Researcher: The target is the bacterial flavoprotein WrbA: MRILVVVASNTGRTLRIAEELAEGAASEGAEVVLASADEATNDDLLEADAIVLGSGVHMGGVESPMRAFMERASPLWLEGRLRGRLGAAFVTAGLGGRGGAELALVSLLANLAEHGCLLVPMHNRLHGFREGGSHWGPVAWTNPRAGVAGPTPDHLEAARSHGRWIAQCCERWLRGVDAGGANQESDRSR

The starting minibinder has 66 residues: GSATLYRTPSELLYIKFSNGRRRFIPFEDIAAVRSLSGFEAEDVEVTDREVTVTLRDRIVVLEIAR

The two are predicted to dock like this:
Amino acid sequence: MRILVVVASNTGRTLRIAEELAEGAASEGAEVVLASADEATNDDLLEADAIVLGSGVHMGGVESPMRAFMERASPLWLEGRLRGRLGAAFVTAGLGGRGGAELALVSLLANLAEHGCLLVPMHNRLHGFREGGSHWGPVAWTNPRAGVAGPTPDHLEAARSHGRWIAQCCERWLRGVDAGGANQESDRSR
Amino acid sequence: GSATLYRTPSELLYIKFSNGRRRFIPFEDIAAVRSLSGFEAEDVEVTDREVTVTLRDRIVVLEIAR
């Protein structure tokens, strides 16, 4: 199985979360491609069984490279090319970014839902959920003025746990598609 | 493309390409992963079945775990 992680990261904080999520997924047997939103392509999307979008929160929303990437993928929406893939999201926010982080996170999930992706949230039994998660996905709150300059170990653990969970869900989903055989083959083989 | 190779705490091959793209690939041969960690490769090619690493003095081919 292949998992694509697309990240928009101005300060490297979101990239650090993306790396931990990717390690978690790959530890479950996934091949992970991690690319910046500036570099990720529609072919990267088409090759992925699961798509993970991660962004820093800026001015109440996702960073502009992530917005641009989502817009570049609109031809795939027109043709329904991403239907039935798994989707997940994460964000980082600093300097009192409360209120904007969940909005940005949900906007990423809404875009994946537009494509017909099956969303993978965080359940409350995931390791690190309480400190580094939300039910929507990992949320890393950083505040350099309060001594939290980057992701904490708890934020990294939540991301790694979510990465493992995405890969486990993806494996179960792909087994279900294979067991269903001809009914799903045409959508998967594209 | 040229890349730097790392070993993660989970014994994965982490490939950081010069263009900023990154791959995390599980392998069965952990000793081979360890032997590549910390090297700068002149070229890395990733296919569905294998990773080919071109170092200054040798070429290493790793089969991708299923």

Where does it sit?

Modeller: Its third strand pairs with a target strand, binder R22 and F24 making backbone hydrogen bonds to target L34 and V32. Alongside, binder T8, S10, L12 and Y14 meet the target helix carrying E19 and E23. All structures and binding effects here are computed, not measured, and may be mistaken.

Researcher: L12I+R22F: keep or toss, binding-wise?

Modeller: Toss; predicted binding worsens sharply. In the parent sequence, L12 rests against target E23, A26 and S27, while R22 lies on target L15 and L34 and forms a salt bridge with E19. The mutant has no reliable pose. Phenylalanine cannot replace that charge pairing, though the branched isoleucine may also fit poorly.

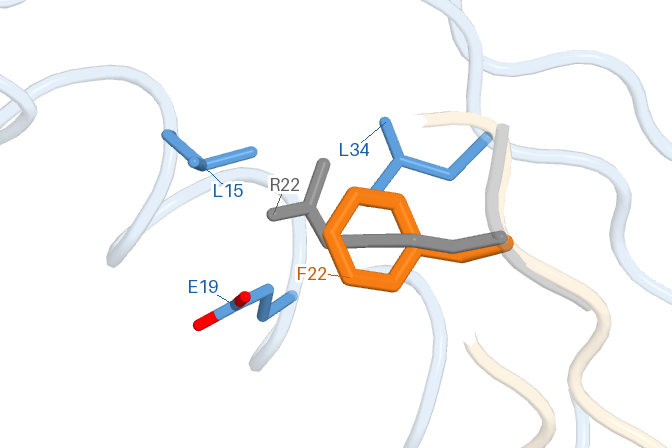
Binder R22F near target L15, E19 and L34, with the old side chain gray, the new one orange and target residues blue. The close-ups each come from a single predicted structure, whose polar contacts are dashed; the discussion ignores those that don't recur across predictions.

Researcher: Is Y14K+P26W harmful or helpful to the complex?

Modeller: Very harmful, in the prediction. Binder Y14 normally hydrogen-bonds to target E19, and P26 nestles against the target loop at G29 and A30. Lysine could in principle pair with glutamate, and tryptophan may be too bulky for the loop, but without a dependable complex neither idea can be checked.

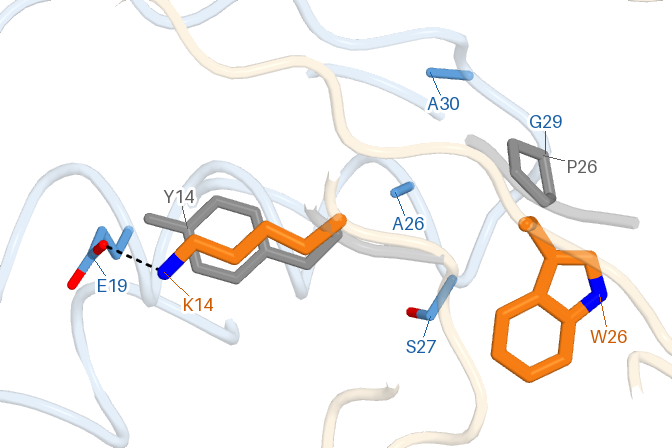
Binder P26W and Y14K with target E19, G29 and A30.

Researcher: Can F24D+I64L out-bind the parent sequence?

Modeller: No, it is predicted to fall far short. Binder F24 sits between the target's helix and strand, against E19, A22, V32 and L34, while binder I64 touches target E31. The mutant's placement is uncertain. Aspartate probably sacrifices nonpolar packing and brings negative charge near target E19, although I64L may contribute.

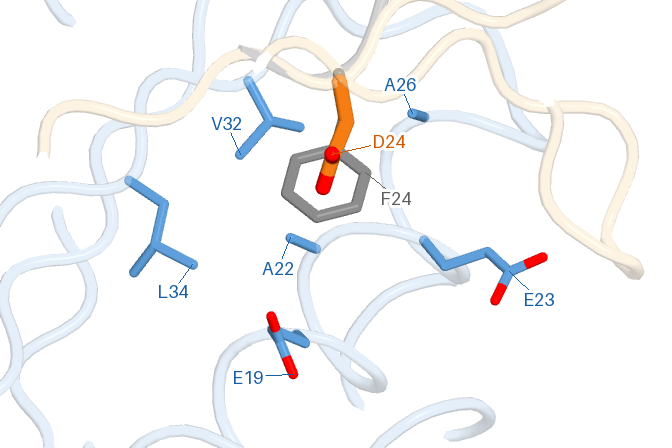
Binder F24D laid onto the parent's pose, among target E19, A22, V32 and L34.

Researcher: Say we engineer R21F+F24N into the binder. Gain, loss, or no real change?

Modeller: A large predicted loss. Phenylalanine cannot make binder R21's salt bridge with target D44, and asparagine is a small, polar substitute for the F24 ring. Either could explain why no convincing complex emerges.

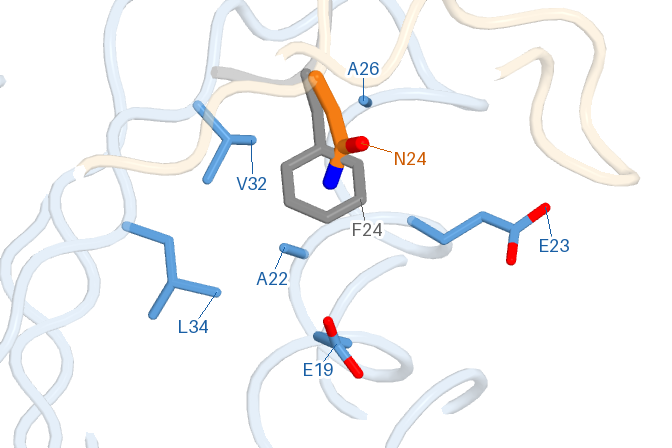
Binder F24N laid onto the parent's pose, among target E19, A22, V32 and L34.

Researcher: F39E+I59T: keep or toss?

Modeller: Keep; predicted binding improves, and both join the parent sequence. These positions, on the binder's fourth and sixth strands, make no lasting target contact before or after, and binder D48 actually loses its salt bridge to target R2. Both replacements add polarity, but the contacts do not explain the gain.

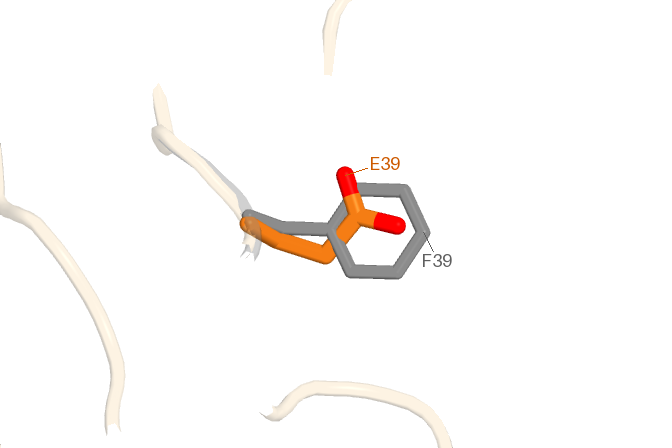
Binder F39E, with no target residue close enough to draw.

Researcher: Does Y14H+D48F harm or help the complex?

Modeller: It is expected to harm it. Binder Y14 both hydrogen-bonds to and leans on target E19, which the shorter histidine only grazes. Binder loop position 48 gives up a faint contact with target R2, and binder R22 slips off target L15. Tyrosine's reach may matter, though its effect is not isolated.

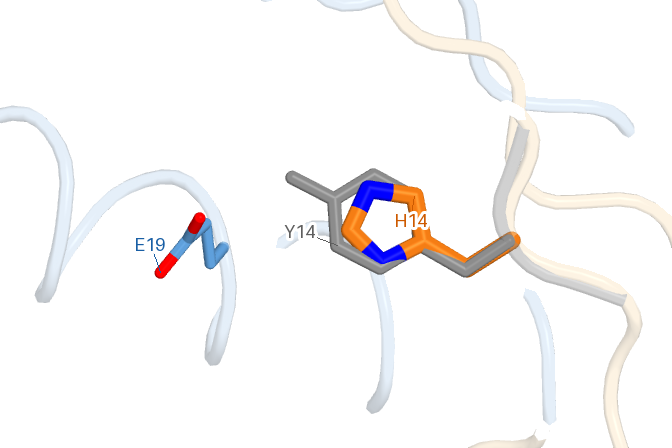
Binder Y14H beside target E19.

Researcher: Can R23M+A32L out-bind the parent sequence?

Modeller: Yes, the prediction says it can, so both carry forward. Binder R23 lies on target V33 but close to the positive target R2. Methionine keeps the V33 contact and presumably relieves the repulsion. Binder R21 now also reaches V33, while F24 loses its packing against target V32. Position 32, in the binder's helix, has no steady target contact either way, but could share the credit.

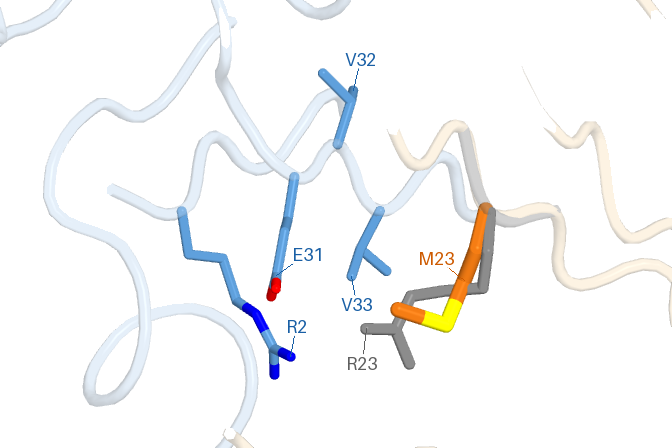
Binder R23M with target R2, E31, V32 and V33.

Researcher: Suppose we introduce L12M+F24G. Gain, loss, or no real change?

Modeller: A steep loss in modelled binding. Glycine removes the binder ring that covers target E19, A22 and L34, and may loosen the pairing strand. Methionine also changes the side chain facing target E23 and A26. With no trustworthy pose, blaming the glycine remains an inference.

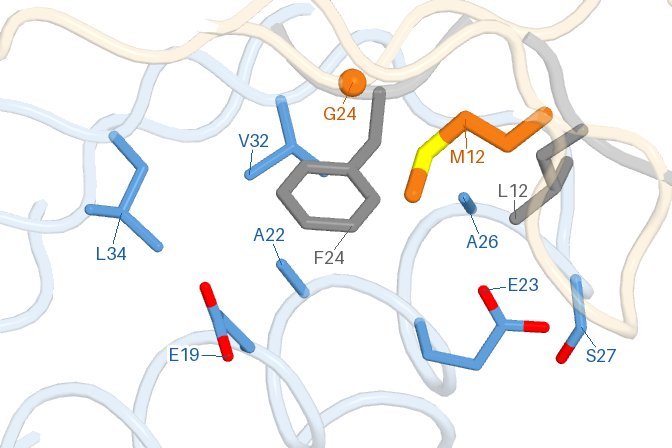
Binder F24G and L12M with target E19, A22, E23, A26 and L34.

Researcher: S10D+M23R: keep or toss?

Modeller: Toss; computed binding is much worse. Binder S10, in a loop, holds target E23 through backbone and side-chain hydrogen bonds. Aspartate loses these and puts acid beside acid, while arginine again approaches target R2. New salt bridges, binder D10 to target R160 and binder R23 to target E31, apparently cannot compensate, nor can extra packing by binder F24.

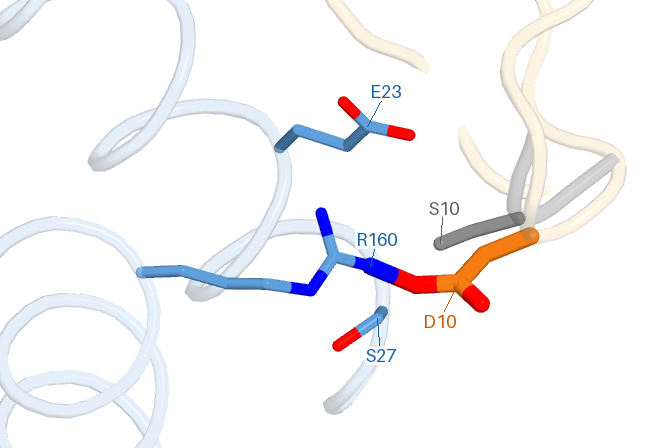
Binder S10D with target E23, S27 and R160.

Researcher: Is G20Y+M23L harmful or helpful?

Modeller: Harmful, by prediction. Binder position 20, on the pairing strand, only brushes target L34 and E39 as either residue, and leucine contacts target V33 as methionine does. The contacts leave this drop unexplained.

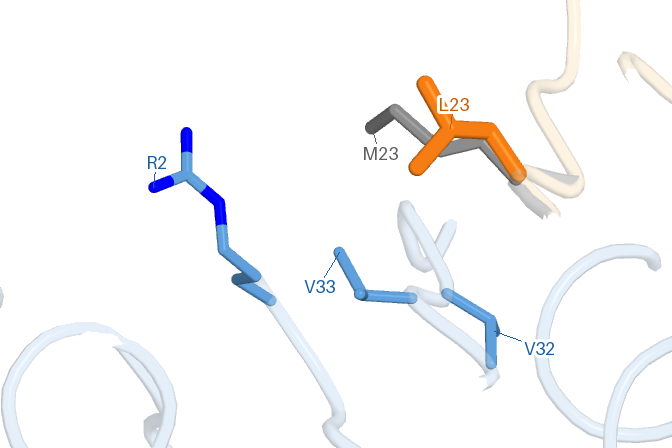
Binder M23L with target R2, V32 and V33.

Researcher: Can R21I+F24H bind better than the parent sequence?

Modeller: No, its expected binding is far weaker. Binder R21 rests on target V33 and pairs with D44, and isoleucine cannot supply that charge. Histidine keeps a ring at binder position 24, but a smaller, more polar one that may suit target A22 and L34 poorly. The mutant cannot be placed reliably.

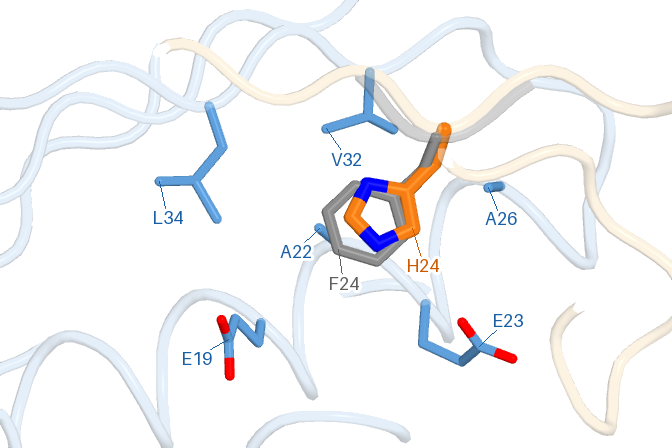
Binder F24H among target E19, A22, V32 and L34.

Researcher: Say we put P9N+L12W into the binder. Gain, loss, or no real change?

Modeller: A large computed loss. Binder loop position 9 skims target E23 before and after. Tryptophan keeps leucine's contacts with target E23 and A26 and adds S27, and binder M23 and F24 gain packing too. However, binder S10 loses its hydrogen bonds and packing with E23. Added bulk or the missing proline may displace that loop.

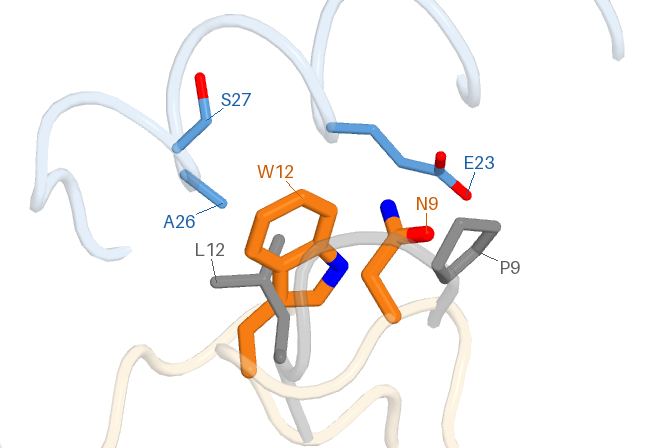
Binder L12W and P9N with target E23, A26 and S27.

Researcher: R22Y+M23F: keep or toss?

Modeller: Toss; predicted binding falls heavily. Tyrosine cannot reproduce binder R22's salt bridge to target E19, and phenylalanine puts a rigid ring where flexible methionine meets target V33. No dependable pose shows which matters more.

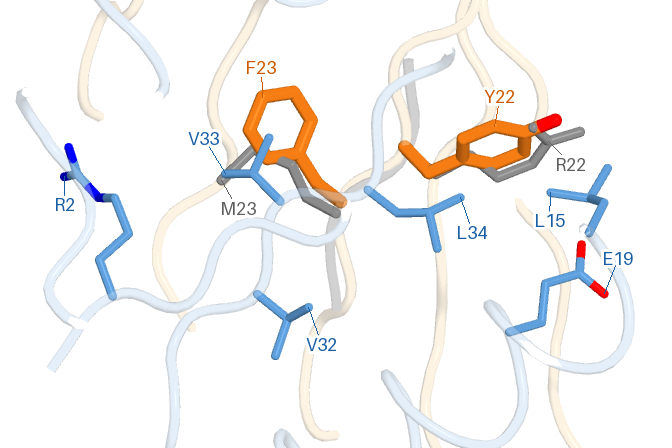
Binder R22Y and M23F with target L15, E19, V33 and L34.

Researcher: Is F27V+S37D harmful or helpful to the complex?

Modeller: Helpful, as modelled, and both enter the parent sequence. Neither binder loop position holds a steady target contact before or after. Binder F24 gains packing against target E23, so a small shift in seating is possible, but the cause is unclear.

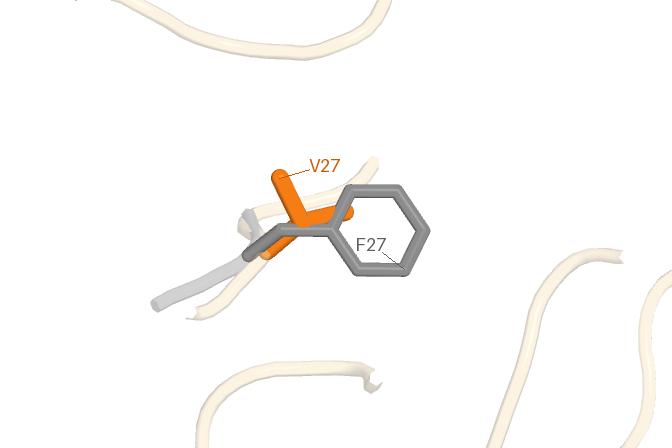
Binder F27V, with no target residue near enough to show.

Researcher: Can M23Q+L32A out-bind the parent sequence?

Modeller: No, it falls far short in the prediction. Glutamine still touches target V33, but binder R21 no longer does. A polar amide may suit that valine less than methionine does. Binder position 32 still has no stable target contact, yet losing its leucine could affect the binder's own fold.

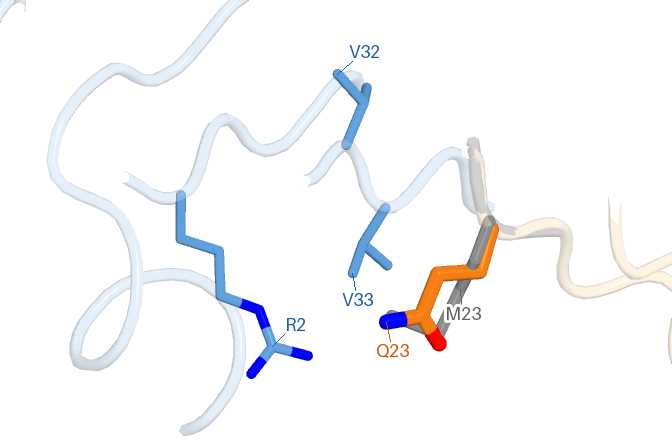
Binder M23Q with target R2, V32 and V33.

Researcher: Suppose the binder carries R21S+R22W. Gain, loss, or no real change?

Modeller: A major loss is predicted. The two arginines form salt bridges with target D44 and E19, and also lie against target V33, L15 and L34. Serine is short, tryptophan is bulky and neither is charged, which plausibly explains the lack of a credible pose.

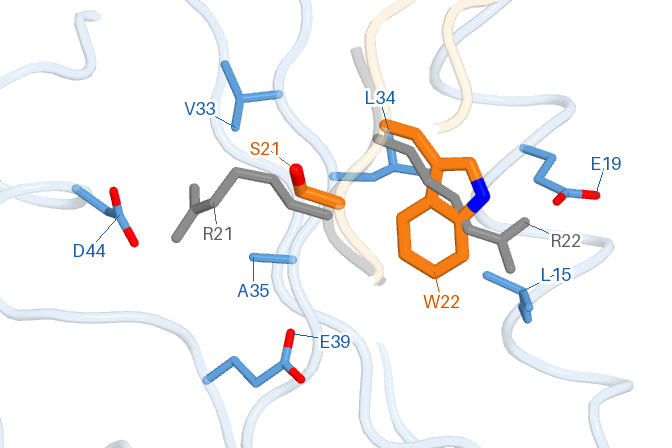
Binder R22W and R21S with target L15, E19, V33, L34 and D44.

Researcher: Which design comes out best overall?

Modeller: The one carrying F39E+I59T, R23M+A32L and F27V+S37D. It has a confidently modelled interface and far better predicted binding than the start: GSATLYRTPSELLYIKFSNGRRMFIPVEDIALVRSLDGEEAEDVEVTDREVTVTLRDRTVVLEIAR

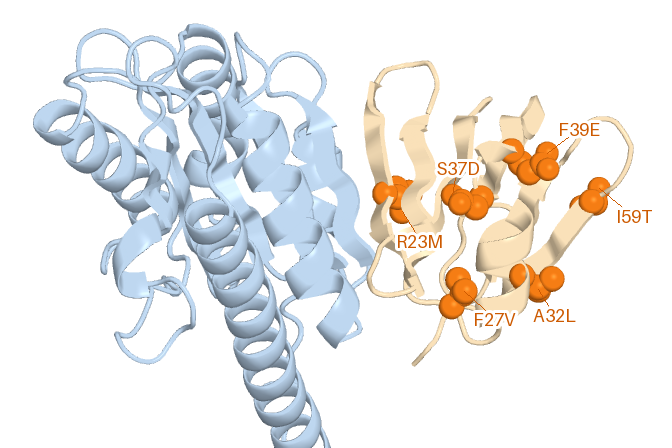
The whole final complex, target pale blue and binder pale orange, with side chains that differ from the start as orange spheres.

Researcher: What does this target want from a binder?

Modeller: The predictions favor a binder strand paired with target V32 and L34. Along it, they favor arginines at 21 and 22 for target D44 and E19, flexible, nonpolar methionine at 23 over target V33, and phenylalanine at 24 between the target's helix and strand. Against that helix, they favor small hydroxyl side chains at binder 8 and 10 for target E23, leucine at 12, and tyrosine at 14 for target E19. Binder P26, I64 and R66 complete the edge, with R66 forming a salt bridge to target E31.

They disfavor like charges beside target R2 or E23, small or polar residues at binder 24, aromatics replacing the two arginines, and extra packing at the expense of binder S10's hydrogen bonds. Positions away from the interface can also improve predicted binding. Because the replacements come in pairs, each single-position preference is an inference.